How do you get a grip on a protein surface where leucines sit side by side with lysines? Leucine favors being buried away from water. Lysine has a greasy stalk too, but it ends in a positive charge that needs water or a polar partner. That is the problem posed by our site, a largely helical patch with a strand beside it, on immunity protein 7 of a polymorphic toxin system from Sphingobacterium.

Here is the target sequence: MMEAMGWISLSPSTDREHAINQTEDLLKKVLKLTGSFQSINQFIKVKELNGSNYLLIGINHNHNNGIIESVEQLIKNIGLLSKGCYGIVYVRDDESLENVNFRAIKLARGRVDIAEDSLLSPCNPTIED

And here is our starting binder, a nanobody of 123 residues: QVQLQESGGGLVQAGSSLRLACAATGSISSIDVMGWYRQAPGKQRGMVAIIGSNGNTVYADSVKGRFTISRDNAKNTVYLQMNSLKPEDTATYYCHADDFPLVLGVITEEEYWGQGTQVTVSS

In silico complex, binder last:
């Protein structure tokens, strides 16, 4: 089973002088980037909440099959589109040969950082917390 | 090549509804975004509504709550339901399609446009 759950705030560049003029172009490009996410049990939605735009991500699948890698690339591409975008997506693949723990994929200032999440990890039942 | 054919425009009274349709034909293997733009005389062409292949939508603020975009992927057709029409909605409405994602390296985006259909809303 794999999970990818999170959100990205979709804002034009932190340069406030051009933010409004770029919003529609950013949203169009995000729609293009998300077009490959069309399987059953995926929730990938662009939504306006309280005057701000978000990409909402909710994916649960029996097998990863490259889905987490696709989410990582989507977040990287959003960062390349606009340094004003920020957010966080938690991912887990319990079939991973490398790491079965939760990881956080953070986007801020055009940078993508990935770290283990110490709040939900470790998911090892032999460790009494 | 993709060809776009609009239909459904016309002259209506304020408060009325119209439904625009745009069918895509030709080499349609990868149309990611379709939608509608409009241009009034003396104005720049502006986005009205766009829809991705997975059903995500974006609307211009001036049409939110009044217009609804939808897409039939099997027919490669996009629709614009226009309710509560106002005189300021008067414009030529152009169908739009865009079929290349942004990727590393230079990829020329291919944008396709219809001929336009006139919508005139009288008071």
């Amino acid at each position: 089973m794999m999970e990818a759950m999170g959100w990205i705030s979709l804002s034009p560049s932190t340069d406030r002088e051009h933010a409004i003029n770029q919003t529609e172009d950013l949203l169009k490009k995000v729609l293009k980037l998300t077009g490959s996410f069309q399987s059953i049990n995926q929730f990938i939605k662009v939504k306006e909440l309280n005057g701000s735009n978000y990409l909402l991500i909710g994916i649960n699948h029996n097998h990863n099959n490259g889905i987490i890698e696709s989410v990582e690339q989507l977040i990287k591409n959003i960062g390349l589109l606009s340094k004003g975008c920020y957010g966080i997506v938690y991912v887990r693949d319990d079939e991973s040969l490398e790491n079965v723990n939760f990881r956080a994929i953070k986007l801020a200032r055009g940078r993508v950082d990935i770290a283990e999440d110490s709040l939900l990890s470790p998911c090892n039942p032999t460790i009494e917390d | 090549q993709v060809q776009l054919q609009e239909s459904g425009g016309g002259l209506v009274q304020a408060g009325s509804s119209l439904r625009l349709a745009c069918a895509a034909t030709g080499s349609i293997s990868s149309i990611d975004v379709m939608g509608w733009y409009r241009q009034a005389p003396g104005k720049q062409r502006g986005m009205v509504a766009i829809i991705g292949s997975n059903g995500n939508t974006v609307y211009a603020d001036s049409v939110k709550g009044r217009f609804t975009i939808s897409r039939d992927n099997a027919k490669n057709t996009v629709y614009l339901q226009m309710n509560s029409l106002k005189p300021e909605d008067t414009a030529t409405y152009y169908c739009h399609a865009d079929d290349f994602p942004l990727v590393l390296g230079v990829i020329t985006e291919e944008e396709y446009w219809g001929q336009g259909t006139q919508v005139t809303v009288s008071s």

Every structure and every effect you will hear about is computed, judged at a predicted interface rather than measured. Residues are numbered sequentially along each chain, without an antibody numbering scheme.

In the starting model, the binder's V33, I50 and V58 gather around the target's L31. The binder's CDR2 loop also reaches the strand, while CDR3 faces the target's K28, K29 and K32. Each candidate makes one swap in the best design so far, which I'll call the template.

## Candidate 1: D98->G

We begin in CDR3 with D98->G, and the prediction is sharply affinity-reducing. In the template, the binder's D98 lies against the target's K28 and forms a salt bridge with it. With glycine there, the model cannot settle on a binding pose, so we have no new contacts to read. Glycine takes away the whole side chain and loosens the backbone, and either could matter. We keep the template.

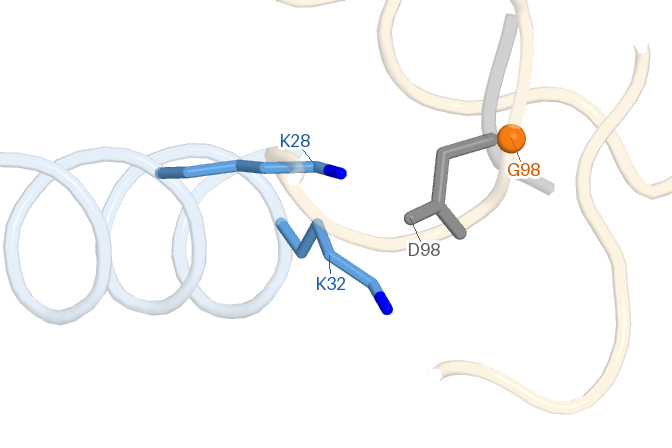
D98->G laid onto the earlier design's pose near the target's K28 and K32, with the old side chain gray, the new residue orange and target residues blue. Throughout, dashed lines are the polar contacts of just the one model drawn; only those that persist from model to model count as bonds in the text.

## Candidate 2: V58->A

Next is V58->A in CDR2, whose predicted affinity comes out behind the template's. Valine spans the target's L27 and L31, whereas alanine reaches only L27. The binder's N54 and N56 pick up contacts with the target's N41 and V46, but these do not make up the difference. The likely lesson is that covering both leucines takes more hydrocarbon than a methyl group offers. Valine stays.

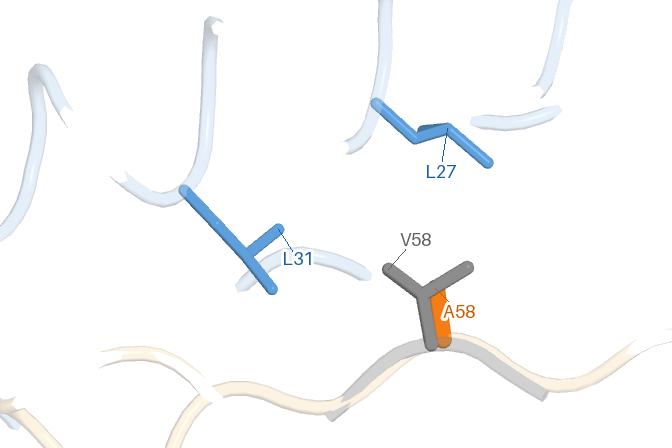
V58->A beside the target's L27 and L31.

## Candidate 3: D98->K

Now consider D98->K, where the computed call on binding is strongly unfavorable. The aspartate that paired with the target's K28 gives way to a positive side chain, and no reliable pose emerges. I suspect repulsion, since this part of CDR3 already faces a cluster of target lysines. The swap is dropped.

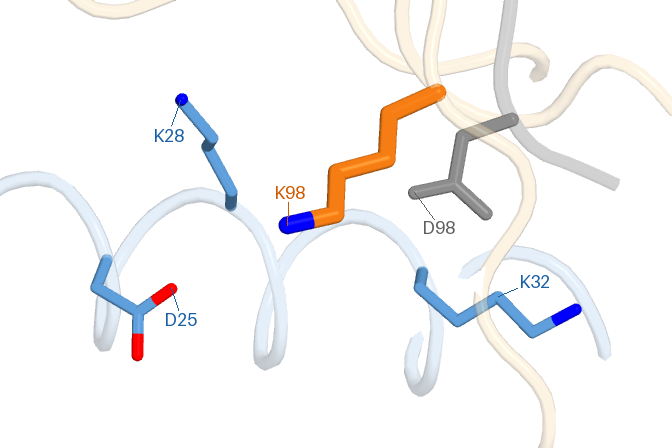
D98->K with the target's D25, K28 and K32.

## Candidate 4: L102->I

Farther along CDR3, L102->I is predicted to leave binding essentially unchanged. Leucine rests against the target's K29, while isoleucine touches the target's L33 instead. Meanwhile, the binder's N54 loses touch with the target's Q38. These isomers are similar in size and greasiness, and one nonpolar contact seems to serve about as well as the other. We stay with leucine.

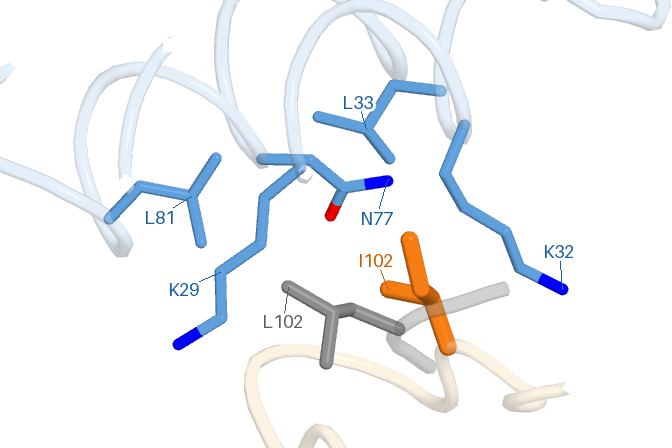
L102->I among the target's K29, K32, L33, N77 and L81.

## Candidate 5: V103->D

One position on, the V103->D variant is a keeper, predicted to bind the target better. Yet neither valine nor aspartate makes a lasting contact with the target, so the contacts don't explain the gain. An extra negative charge might suit a lysine-rich surface from a distance, or it might shift the loop, but those are guesses. The design with D103 becomes our template.

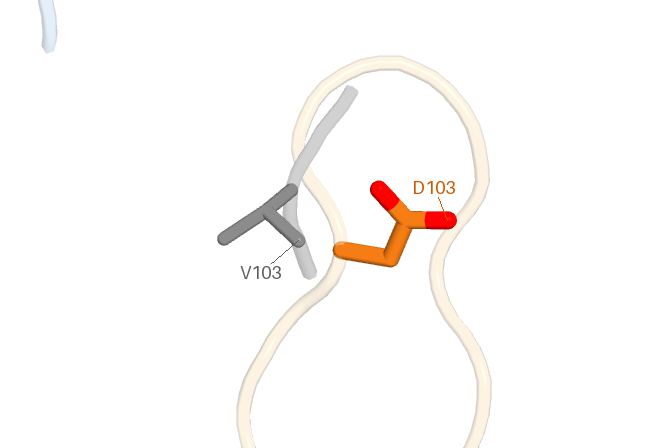
V103->D, with no target residue near enough to be drawn.

## Candidate 6: G105->F

For G105->F, also in CDR3, the prediction reads affinity-neutral. Glycine has no consistent contact with the target, and the phenylalanine ring finds none either. Presumably there is room for the bulk here, but nothing holds it against the target. The template is unchanged.

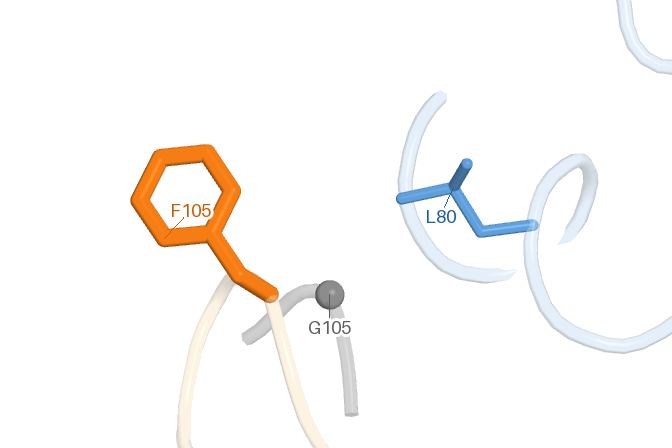
G105->F near the target's L80.

## Candidate 7: N56->H

Back in CDR2, the modelled affinity of N56->H falls far behind the template's. Look at what the asparagine is doing. It lies against the target's L31 and K45, and it hydrogen-bonds to the backbone of I44 and V46 in the target's strand. With histidine, the model gives no trustworthy placement of the binder.

A small amide can both donate and accept a hydrogen bond, which suits an exposed strand edge. Histidine can hydrogen-bond too, but its ring probably cannot reproduce that geometry. We keep N56.

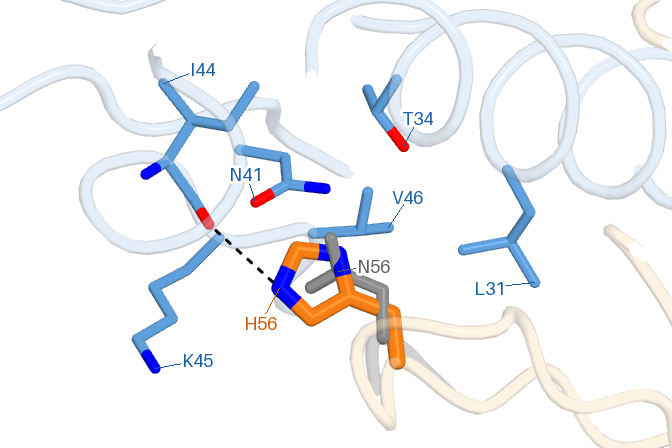
N56->H with the target's L31, T34, N41, I44, K45 and V46.

## Candidate 8: I107->R

We turn to I107->R in CDR3, and the computed verdict on binding is neutral. In the current template, isoleucine leans on the target's L81, and arginine finds no regular partner to replace it. Elsewhere, the binder's D32 gains a salt bridge with the target's K32, and the binder's F100 comes to rest on the target's K29. Those gains may offset the loss, or the L81 contact may simply be worth little. The swap is not carried forward.

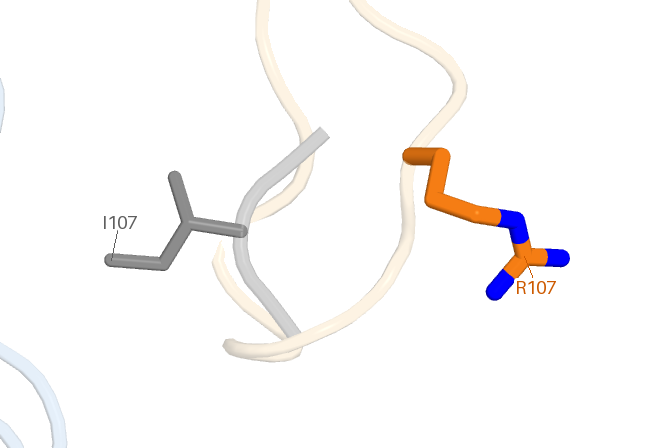
I107->R, with the old binder laid onto the new pose and no target residue close enough to show.

## Candidate 9: N56->Y

The swap N56->Y is predicted to weaken binding severely. We give up the amide's hydrogen bonds to the backbone of the target's I44 and V46, and once again no dependable pose appears. Two different rings have now fared badly here, although both carry polar groups. That suggests the space between the target's helix and strand calls for asparagine's particular size and reach. N56 remains.

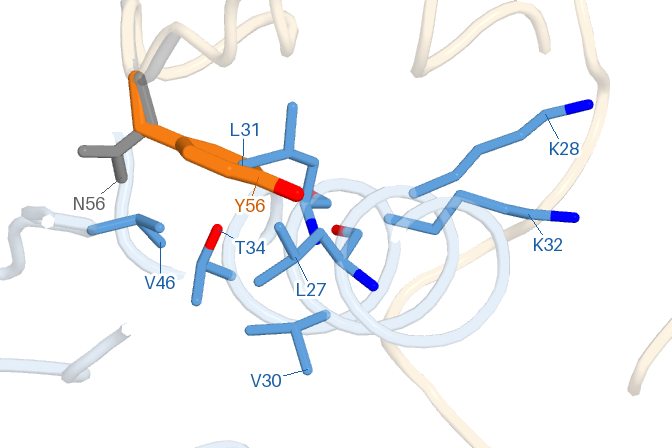
N56->Y laid onto the earlier design's pose, among the target's L27, K28, V30, L31, K32, T34 and V46.

## Candidate 10: I107->S

With I107->S, the prediction is no gain and no loss. Serine gives up isoleucine's contact with the target's L81 and makes no stable one of its own. The binder's H96 also stops nestling against the target's K28. Since a long charged residue and a small polar one both do about as well as isoleucine, position 107 probably carries little of the interface. We leave it alone.

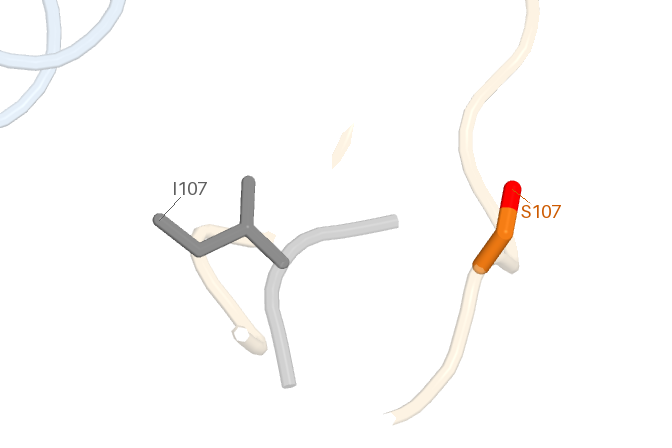
I107->S, with the old binder laid onto the new pose and no target residue within drawing range.

## Candidate 11: D98->F

For D98->F, the prediction is affinity-enhancing. In the current template, the aspartate touches the target's K32 and forms its salt bridge there, rather than with K28 as at the start. Phenylalanine instead lies against the target's K28 and K29. Around it, the binder's D32 and D99 gain salt bridges with the target's K32, and the binder's F100 meets K29, while H96 loses its packing against K28.

So an acid is not essential at position 98. My reading is that the ring covers the lysines' hydrocarbon stalks while neighboring acids take over the charge pairing. That fits the earlier swaps, though they were made before D103 arrived: glycine offers neither surface nor charge, and lysine brings a repelling charge. F98 joins D103 in the template.

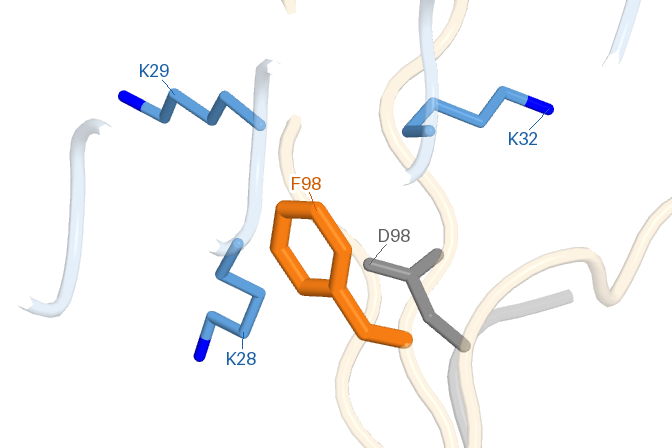
D98->F against the target's K28, K29 and K32.

## Candidate 12: I31->T

Moving to CDR1, the predicted affinity of I31->T comes out ahead of the template's. The binder's isoleucine has no persistent contact with the target. Threonine hydrogen-bonds to the target's K32 through both its backbone and its side chain. The binder's N54 also settles against the target's G35, although D32 loses its packing on the target's K32 and E111 its salt bridge with the target's K28.

Threonine keeps isoleucine's branched shape but adds a hydroxyl, which plausibly turns an idle position into another partner for that lysine. We carry T31 forward with F98 and D103.

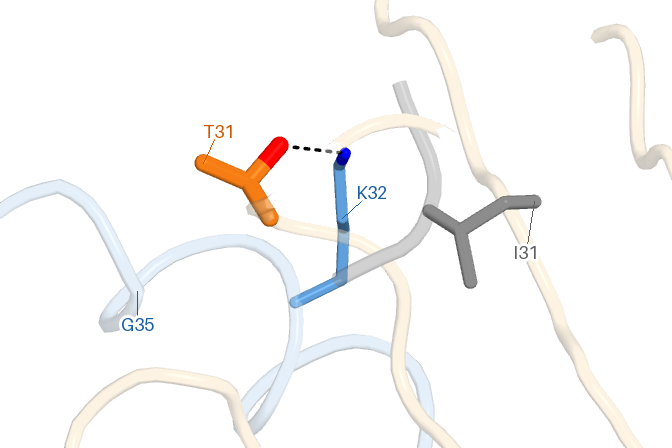
I31->T, with the old binder laid onto the new pose, beside the target's K32 and G35.

## Candidate 13: I50->G

For I50->G in CDR2, the computed effect on binding is strongly unfavorable. Isoleucine fits against the target's K28 and L31, whereas glycine only grazes L31. The binder's H96 also loses its hydrogen bond to the target's K28. Removing this side chain probably leaves a hollow in the nonpolar center of the interface, and may deprive the lysine of support. I50 stays.

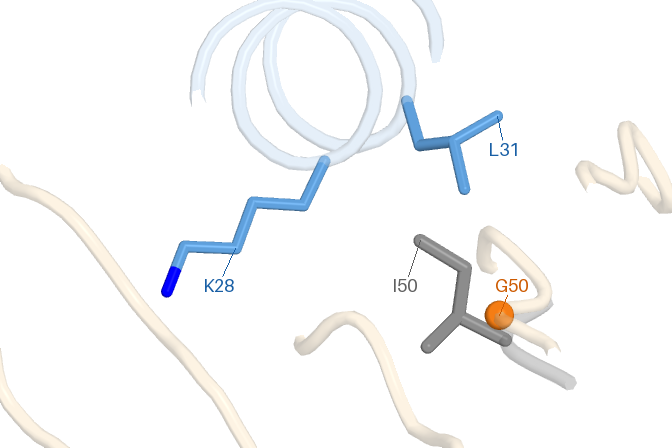
I50->G next to the target's K28 and L31.

## Candidate 14: L104->F

In CDR3, L104->F is expected to leave binding about where it is. Leucine has no sustained contact with the target, while the larger phenylalanine reaches the target's N77 and L80. So a new contact need not bring a predicted gain. Perhaps this one is too peripheral to matter. We retain leucine.

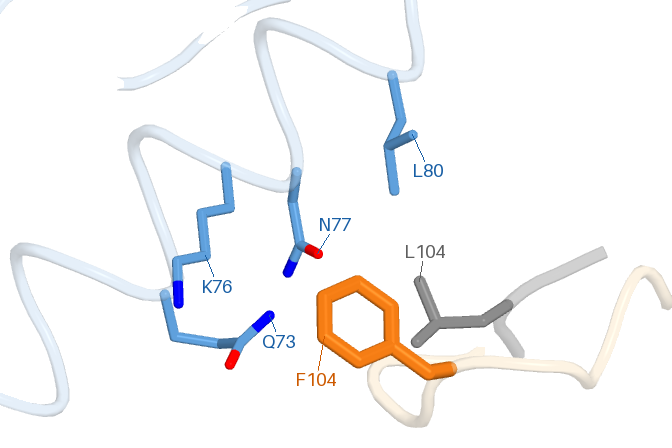
L104->F with the target's Q73, K76, N77 and L80.

## Candidate 15: G52->V

The G52->V variant, in CDR2, is one to drop, predicted to bind much worse. Glycine just brushes the target's L31, and valine presses against it, but the neighbors shift. The binder's V33 loses the target's L31, T31 loses a hydrogen bond to the target's K32, and N54 leaves the target's G35. New contacts from the binder's D32, N56 and V58 to the target's K32, T34 and V46, respectively, do not compensate.

The valine seems to act as a wedge, and its branched side chain may also strain a backbone shape that glycine allows. We keep G52.

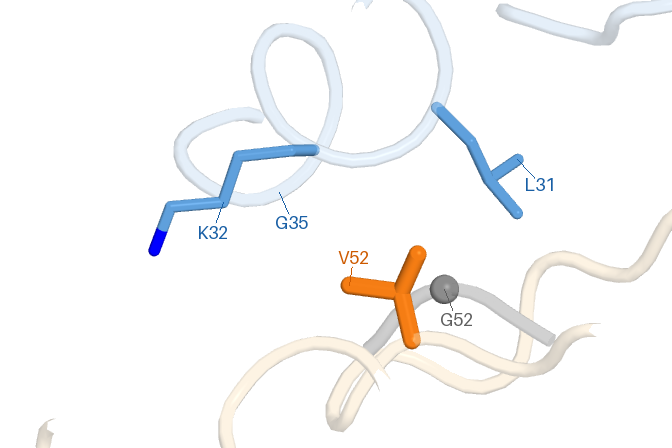
G52->V beside the target's L31, K32 and G35.

## What this target wants

Our best design overall is candidate 12, which carries I31->T, D98->F and V103->D. Its modelled interface is a confident one, and it is predicted to bind far better than the starting nanobody.

Here is its sequence: QVQLQESGGGLVQAGSSLRLACAATGSISSTDVMGWYRQAPGKQRGMVAIIGSNGNTVYADSVKGRFTISRDNAKNTVYLQMNSLKPEDTATYYCHAFDFPLDLGVITEEEYWGQGTQVTVSS

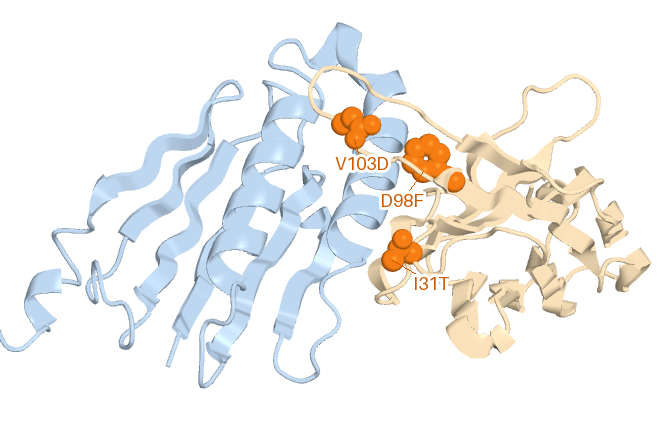
The whole final complex, with the target pale blue, the binder pale orange and the side chains that differ from the start shown as orange spheres.

The predictions favor a snug nonpolar center over the target's L27 and L31, built from the binder's I50 and V58 along with the untested V33. They favor glycine at 52, apparently to leave room, and asparagine at 56 to hydrogen-bond with the target's strand.

For the target's lysines, they favor attending to both stalk and tip. The binder's F98 and F100 supply aromatic surface, T31 and H96 offer hydrogen bonds, and D32, D99 and E109 provide negative charge, although among these only positions 31 and 98 were varied. Aspartate is also preferred at the binder's position 103, for reasons the contacts leave open. The swaps tried at 102, 104, 105 and 107 make little predicted difference.

What the predictions warn against is shrinking the binder's side chains at 50 and 58, crowding 52, putting a ring at 56, and meeting the lysine cluster with glycine or another lysine at 98.